The target is a gamma-glutamylcyclotransferase from Bacteroidota, and the sequence used may represent one domain of the protein. Its binding site combines aromatic side chains, a small nonpolar patch on a helix, and a stretch of helix and loop rich in aspartate and glutamate.

Target sequence: MNLFVYGTLRNTYDNPMAQLLRQNARLIGHGYIPGRLFDLGWYPGATYEPDSQYRVWGDVFELSDESILKQLDDYEGIDNHPDDEYVRRDVPVQMEQEQVRCQMYVFLKADGQQILIESGNYLSK

The starting design is a helical minibinder of 89 residues: MSEFVRILRESLKTEDYRGYLAEFLIDARYSRPGAAILRLSRALGIELSEESKRKIFEVLEKFEREGDEEEGAEELAKVLREALKEAEQ

Predicted complex (target, then binder):
Amino acid sequence: MNLFVYGTLRNTYDNPMAQLLRQNARLIGHGYIPGRLFDLGWYPGATYEPDSQYRVWGDVFELSDESILKQLDDYEGIDNHPDDEYVRRDVPVQMEQEQVRCQMYVFLKADGQQILIESGNYLSK
Amino acid sequence: MSEFVRILRESLKTEDYRGYLAEFLIDARYSRPGAAILRLSRALGIELSEESKRKIFEVLEKFEREGDEEEGAEELAKVLREALKEAEQ
Repeated sequence: MNLFVYGTLRNTYDNPMAQLLRQNARLIGHGYIPGRLFDLGWYPGATYEPDSQYRVWGDVFELSDESILKQLDDYEGIDNHPDDEYVRRDVPVQMEQEQVRCQMYVFLKADGQQILIESGNYLSK
Repeated sequence: MSEFVRILRESLKTEDYRGYLAEFLIDARYSRPGAAILRLSRALGIELSEESKRKIFEVLEKFEREGDEEEGAEELAKVLREALKEAEQ
């Protein structure tokens, strides 16, 4: 199972959950999805929009086992509550030579008021 | 109002908050700050202002760096009391 991360879980971050991810997964490369990346102040949110002219760039991790998904869901606040900011979806991520099916935490609250990161890359915003 | 929300609000009026908030801060180290803030909003039963969210975020970041449970719980309680006062006005 693969995970696509575009924000504070990317390989350059040192927060406790990013460290735990790297201990339980293998970085297999980088890729993008069609969508919009927003700066939410202290962390980002990205949509998945198949027809978007924008791209969201991120890291692709291969998870060693699915047990870490519960911790990732808890980290992202997947609480089955109407005000949850994210939902986890299966999306096709474009890597250098192929598309890879990945889990992605898709931002649910885009309503036109958020600051767009036009580059789609949280590391170079 | 749920039993949990009532207990948290009452704890903030006394010295009983320290254990509850210290435990929250420890757990929040494994939560994205936005998720932790939403969980506090639900627990208090209020909408948090952007100012209150910013102050909570600063407490969470400081605790992640320093790990001082007593100071962190005290700082968080102060911000949450202010947020409750604002919401009741």

On the target, the aromatic residues include Trp42, Tyr43, Tyr75 and Tyr86, the nonpolar patch comprises Pro16, Met17 and Leu20, and the acidic stretch runs from Asp74 to Glu85. Every change is made in the binder, and each mutant is compared with the parent sequence, meaning the best design up to that point. All structures and effects on binding described here are computed rather than measured.

The first mutant combines Ser31 to Phe, Arg32 to Tyr, Arg39 to His and Phe57 to Val. In the parent sequence, the loop residue Ser31 grazes target Asp74 and Tyr75. Its neighbor Arg32 lies against target Tyr43, Tyr75 and Tyr86, shares a backbone hydrogen bond with Tyr75, and forms salt bridges with Glu76 and Glu85. Arg39, on helix 3, engages the target's Asp74 backbone and Asp79, while Phe57, on helix 4, rests on target Trp42. Together the changes are predicted to impair binding severely, and the mutant cannot be placed reliably on the target. Removing arginines from an acidic surface is a plausible cause, although no single change can be blamed.

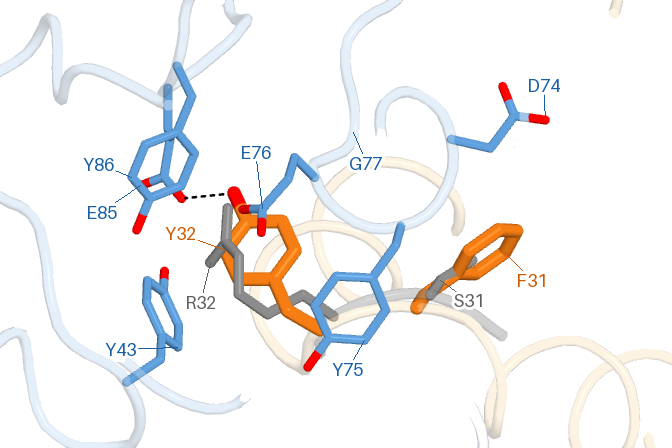
Arg32 to Tyr and Ser31 to Phe near target Tyr43, Tyr75, Glu76 and Tyr86, with old side chains in gray, new ones in orange and target residues in blue. Each close-up shows one of several predicted models, with close polar atoms joined by dashes; the discussion ignores those that don't recur across predictions.

Arg29 to Met and Tyr30 to Met, on helix 2, are next combined with Ile37 to Val and Arg42 to Lys, on helix 3. Tyr30 sits against target Pro16, which Arg29 only brushes, and Ile37 has no lasting target contact. Arg42 pairs with target Asp79, Asp83 and Asp84 and leans on His81. The predicted effect is strongly negative, with no dependable bound structure. Lysine keeps the charge but may not span the aspartates as arginine's broad guanidinium group does; losing the tyrosine ring could also contribute.

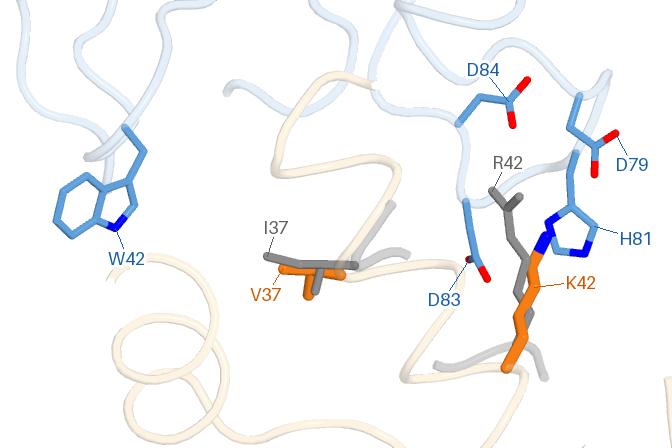
Arg42 to Lys and Ile37 to Val, with target Trp42, Asp79, His81, Asp83 and Asp84.

Asp16 to Glu lengthens a helix 2 side chain that has no steady partner on the target. Predicted binding is essentially unchanged, and the parent sequence stays. Glutamate finds no partner either, as seems reasonable for a similar residue away from the interface.

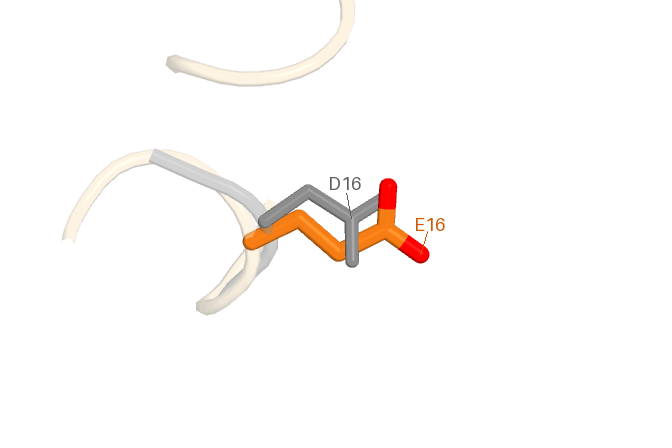
Asp16 to Glu, with no target residue close enough to draw.

Asp27 to His alters another helix 2 residue without a stable target contact. This change is expected to help and is carried forward. His27 makes a hydrogen bond to target Asp74, and binder Arg32 gains one to target Thr8. A likely explanation is that a carboxylate, poorly suited to approaching another carboxylate, gives way to a hydrogen bond donor.

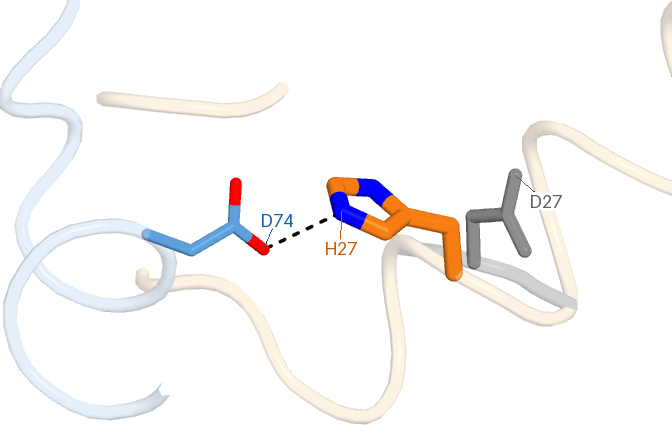
Asp27 to His beside target Asp74.

The next mutant carries Gly34 to Pro, Ala35 to Gly, Arg42 to Ser and Glu64 to Pro. Gly34 lightly touches target Tyr43 and Glu85, Ala35 skims target Tyr75 through Gly77 and Glu85, and Glu64 just reaches target Asn15 and Pro16. Arg42 here engages target Asp79, Asp84 and His81. The combination is computed to be highly unfavorable and yields no convincing complex. Serine cannot replace the salt bridges, and proline and glycine may unsettle helices 3 and 4, but these effects cannot be separated.

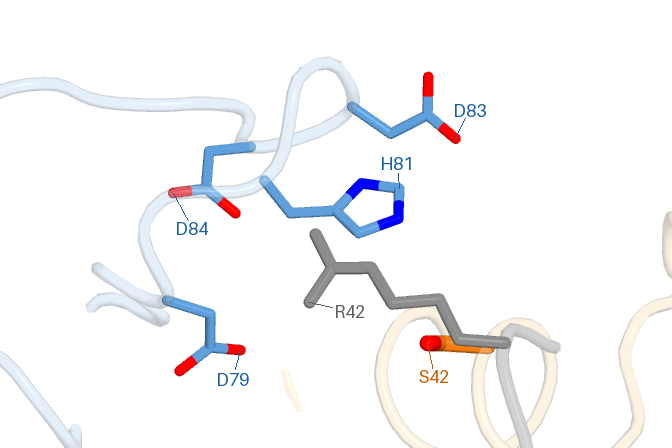
Arg42 to Ser near target Asp79, His81, Asp83 and Asp84, with the mutant laid onto the pose of the parent sequence.

Ile26 to Val trims a helix 2 residue that does not consistently meet the target. The predicted effect is neutral, and isoleucine is retained. Valine also stays out of the interface, suggesting that the missing methyl group matters little.

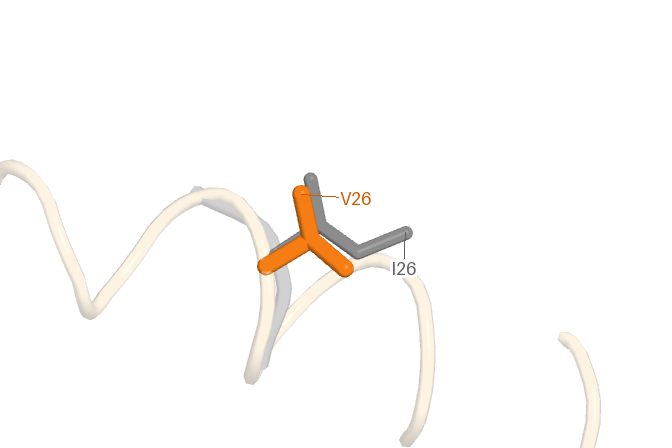
Ile26 to Val, with no target residue within drawing distance.

Arg39 to Lys replaces a side chain that hydrogen bonds to the backbone of target Asp74 and now forms salt bridges with both Asp74 and Asp79. The mutant is predicted to bind far more weakly, and its position on the target becomes uncertain. Because this change is made alone, it indicates that positive charge is not enough here. Arginine's reach and its planar array of hydrogen bond donors probably let it serve the backbone and the carboxylates at once.

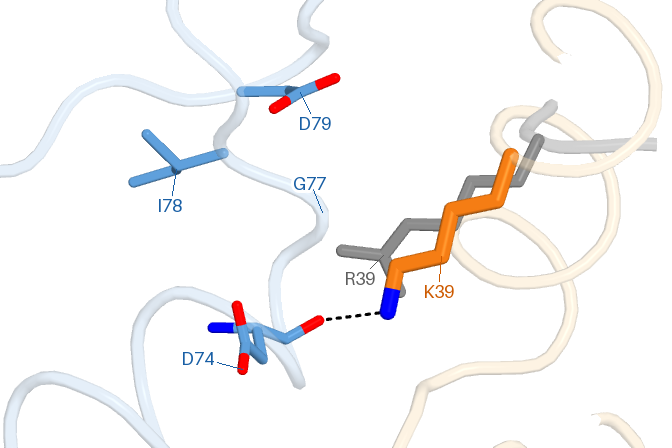
Arg39 to Lys, with target Asp74, Gly77, Ile78 and Asp79.

Leu38 to Phe affects a helix 3 residue lying against target Asp83. It is expected to hurt binding. The ring contacts target Asp83 and Glu85, binder Arg32 settles against target Glu76, and the backbone of binder Gly34 hydrogen bonds to target Tyr43. However, binder Arg42 loses its salt bridge to target Asp84, so the bulkier side chain may disturb a pairing worth more than the added contacts.

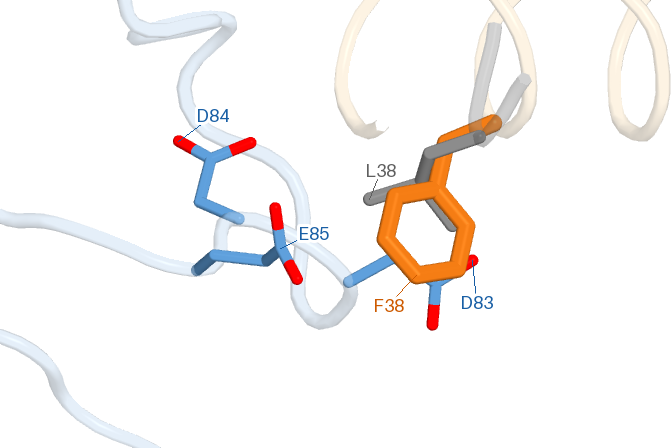
Leu38 to Phe beside target Asp83, Asp84 and Glu85.

Another mutant brings together Arg39 to Ser, Arg42 to Val, Lys53 to Arg and Phe57 to Ile. Between them, the original arginines hold target Asp74, Asp79 and Asp84, while Phe57 rests on target Trp42 and Lys53 grazes it. These changes are predicted to impair binding greatly, leaving no well-defined bound arrangement. Short, uncharged replacements cannot supply the salt bridges of helix 3, which is probably part of the cause, though the changes near target Trp42 may add to it.

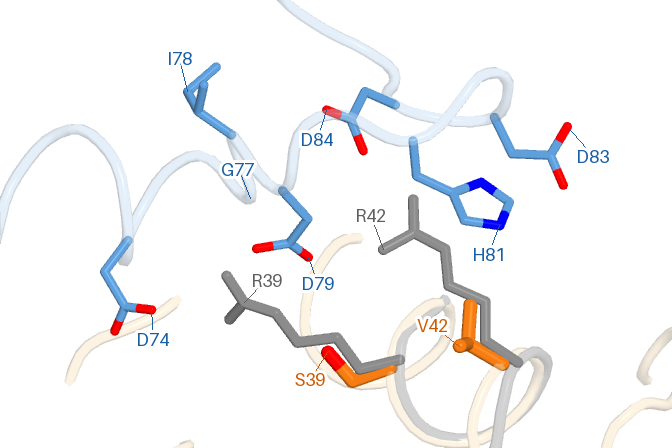
Arg42 to Val and Arg39 to Ser, laid onto the pose of the parent sequence, near target Asp74, Asp79, His81, Asp83 and Asp84.

Gly34 to Tyr adds a ring early in helix 3, where glycine makes only glancing contact with target Tyr43 and Glu85. The change is computed to be unfavorable. Tyr34 does lie against target Tyr43, but binder Arg32 loses its packing with target Tyr86 while gaining some with Glu76. The ring may crowd the arginine out of its preferred position among the tyrosines.

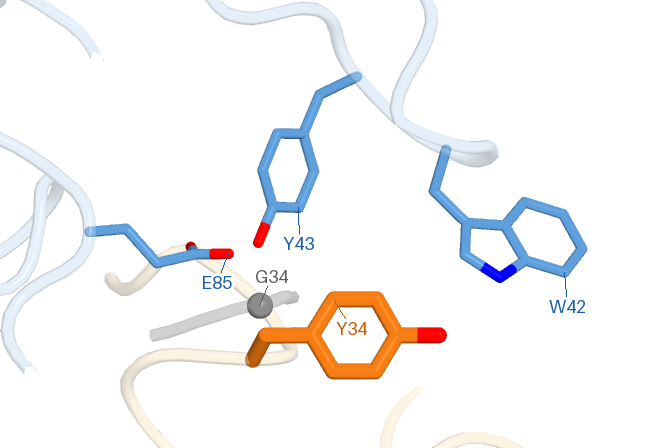
Gly34 to Tyr, with target Trp42, Tyr43 and Glu85.

Leu38 to Lys puts a positive charge where leucine touches target Asp83. The predicted effect is negative, so leucine remains. Lys38 lies along target Glu85 without forming a salt bridge, despite the acidic surroundings. Taken with the phenylalanine mutant, this suggests that leucine's compact, branched shape suits the position better than added bulk or charge.

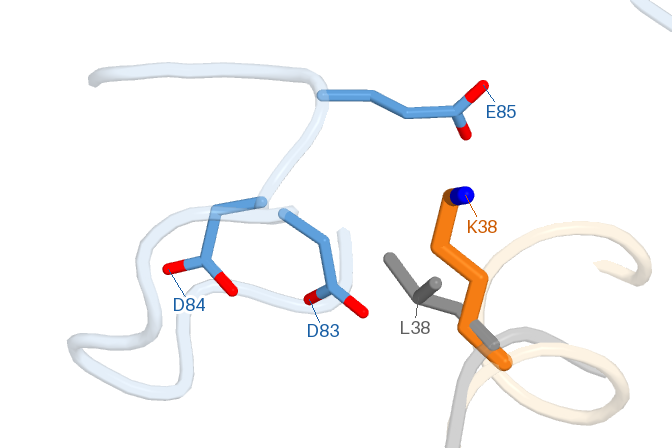
Leu38 to Lys beside target Asp83, Asp84 and Glu85.

Leu8 to Ile, Arg29 to Leu, Arg54 to Glu and Gly67 to Pro are then made together. Leu8, on helix 1, and Gly67, in a loop, have no regular target contact, whereas Arg29 brushes target Pro16 and Arg54, on helix 4, brushes target Trp42. This mutant is predicted to bind more tightly and becomes the parent sequence. Leu29 lightly touches target Pro16 and Met17, and the other new residues make no steady contact. Binder Glu64 now rests on target Pro16, while binder Arg32 loses its hydrogen bond to target Thr8. Leucine may suit the nonpolar patch better than arginine, but the gain cannot be assigned to any one change.

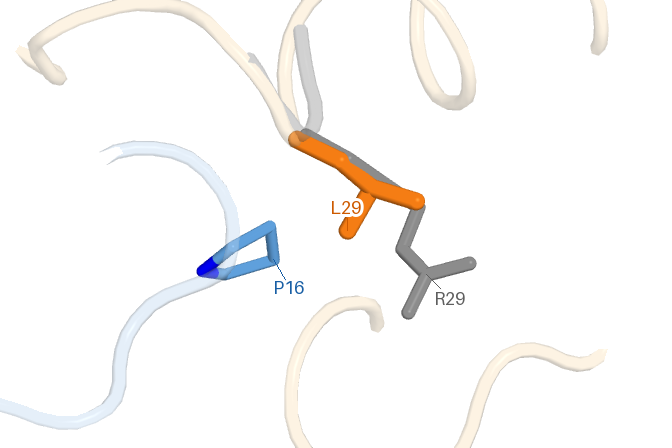
Arg29 to Leu near target Pro16.

The following mutant has His27 to Arg, Ser31 to Thr, Ala35 to Arg and Arg39 to Asn. His27 hydrogen bonds to target Asp74, and Arg39 engages target Asp74 and Asp79. Ser31 and Ala35 both skim target Tyr75, with Ala35 also close to target Glu76, Gly77 and Glu85. The set is expected to hurt binding badly, and no reliable complex emerges. Given the earlier lysine result, the loss of Arg39 could be sufficient, and new arginines nearby do not appear to stand in for it.

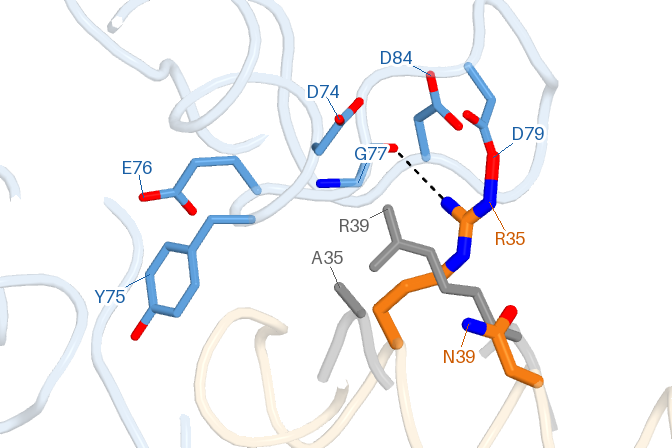
Ala35 to Arg and Arg39 to Asn, with target Asp74, Tyr75, Glu76, Gly77, Asp79 and Asp84.

Ile37 to Ala shortens a helix 3 side chain with no persistent target contact. It is predicted to improve binding greatly and joins the parent sequence. Ala37 does not engage the target either, but on binder helix 4, Glu54 gains a hydrogen bond to target Trp42, and Glu58 and Glu61 come to lie against the same tryptophan. The effect therefore seems indirect: a smaller residue may let helix 4 settle closer around the indole ring.

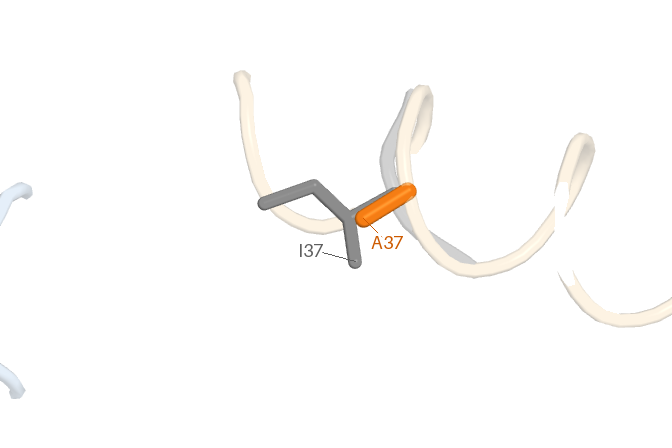
Ile37 to Ala, with no target residue near enough to be shown.

Ser31 to Glu, Arg32 to Phe, Ala35 to Val and Arg39 to Lys make up the next mutant. Ser31 and Ala35 still make only faint contact around target Tyr75. Arg32 sits among the target's tyrosines, pairs with its Glu76 and again hydrogen bonds to its Thr8, while Arg39 holds target Asp74 and Asp79. The result is computed to be very unfavorable, with no trustworthy placement of the binder. Lysine at position 39 is already damaging alone, so the cost of losing Arg32, though chemically plausible, remains unresolved.

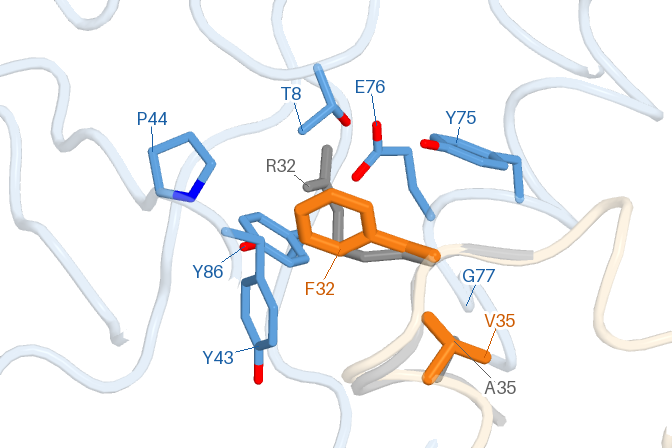
Arg32 to Phe and Ala35 to Val near target Thr8, Tyr43, Tyr75, Glu76 and Tyr86.

Ser52 to Thr adds a methyl group to a helix 4 residue lacking any stable target contact. It is expected neither to help nor to hurt appreciably, and is not kept. Threonine likewise stays clear of the target, which probably explains the indifference.

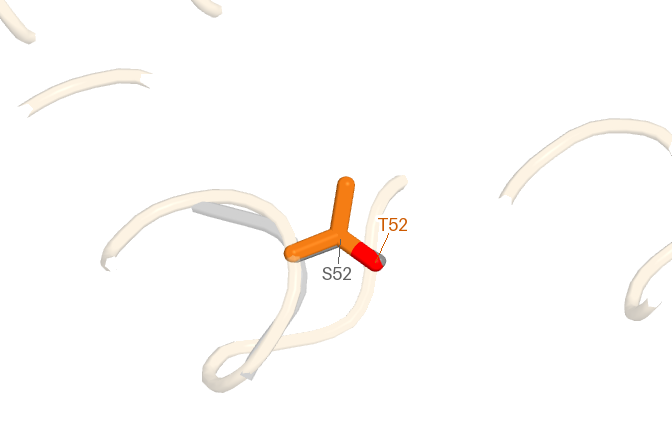
Ser52 to Thr, with no target residue in drawing range.

The best design overall carries Leu8 to Ile, Asp27 to His, Arg29 to Leu, Ile37 to Ala, Arg54 to Glu and Gly67 to Pro. It is predicted to bind far more tightly than the starting design, and its interface is modelled with confidence.

Final sequence: MSEFVRIIRESLKTEDYRGYLAEFLIHALYSRPGAAALRLSRALGIELSEESKEKIFEVLEKFEREPDEEEGAEELAKVLREALKEAEQ

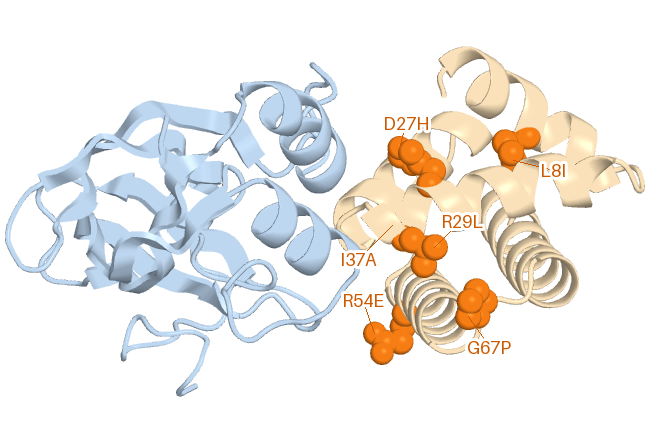
The whole final complex, with the target in pale blue, the binder in pale orange and side chains that differ from the start as orange spheres.

Against this target, the predictions favor a binder that meets the acidic stretch with well-placed arginines: Arg39 for target Asp74 and Asp79, Arg42 for target Asp79, Asp83 and Asp84, and Arg32 for target Glu76 and the surrounding tyrosines. The evidence is most direct for Arg39, since the others are only replaced alongside further changes. At binder position 27, histidine, which can hydrogen bond to target Asp74, is preferred to aspartate.

Around these polar contacts, the predictions favor close packing. Binder Tyr30 covers the target's nonpolar patch with Glu64 alongside, binder Pro33 meets target Tyr43, and binder Leu38 fits against target Asp83. The target's Trp42 is surrounded by the ring of binder Phe57 and the side chains of Glu54, Glu58 and Glu61, an arrangement that appears with a small alanine at position 37. The changes to avoid, by the same predictions, are replacing the arginines at positions 32, 39 and 42, even with lysine in the case of Arg39, putting a large ring at position 34, and exchanging Leu38 for an aromatic or positively charged side chain.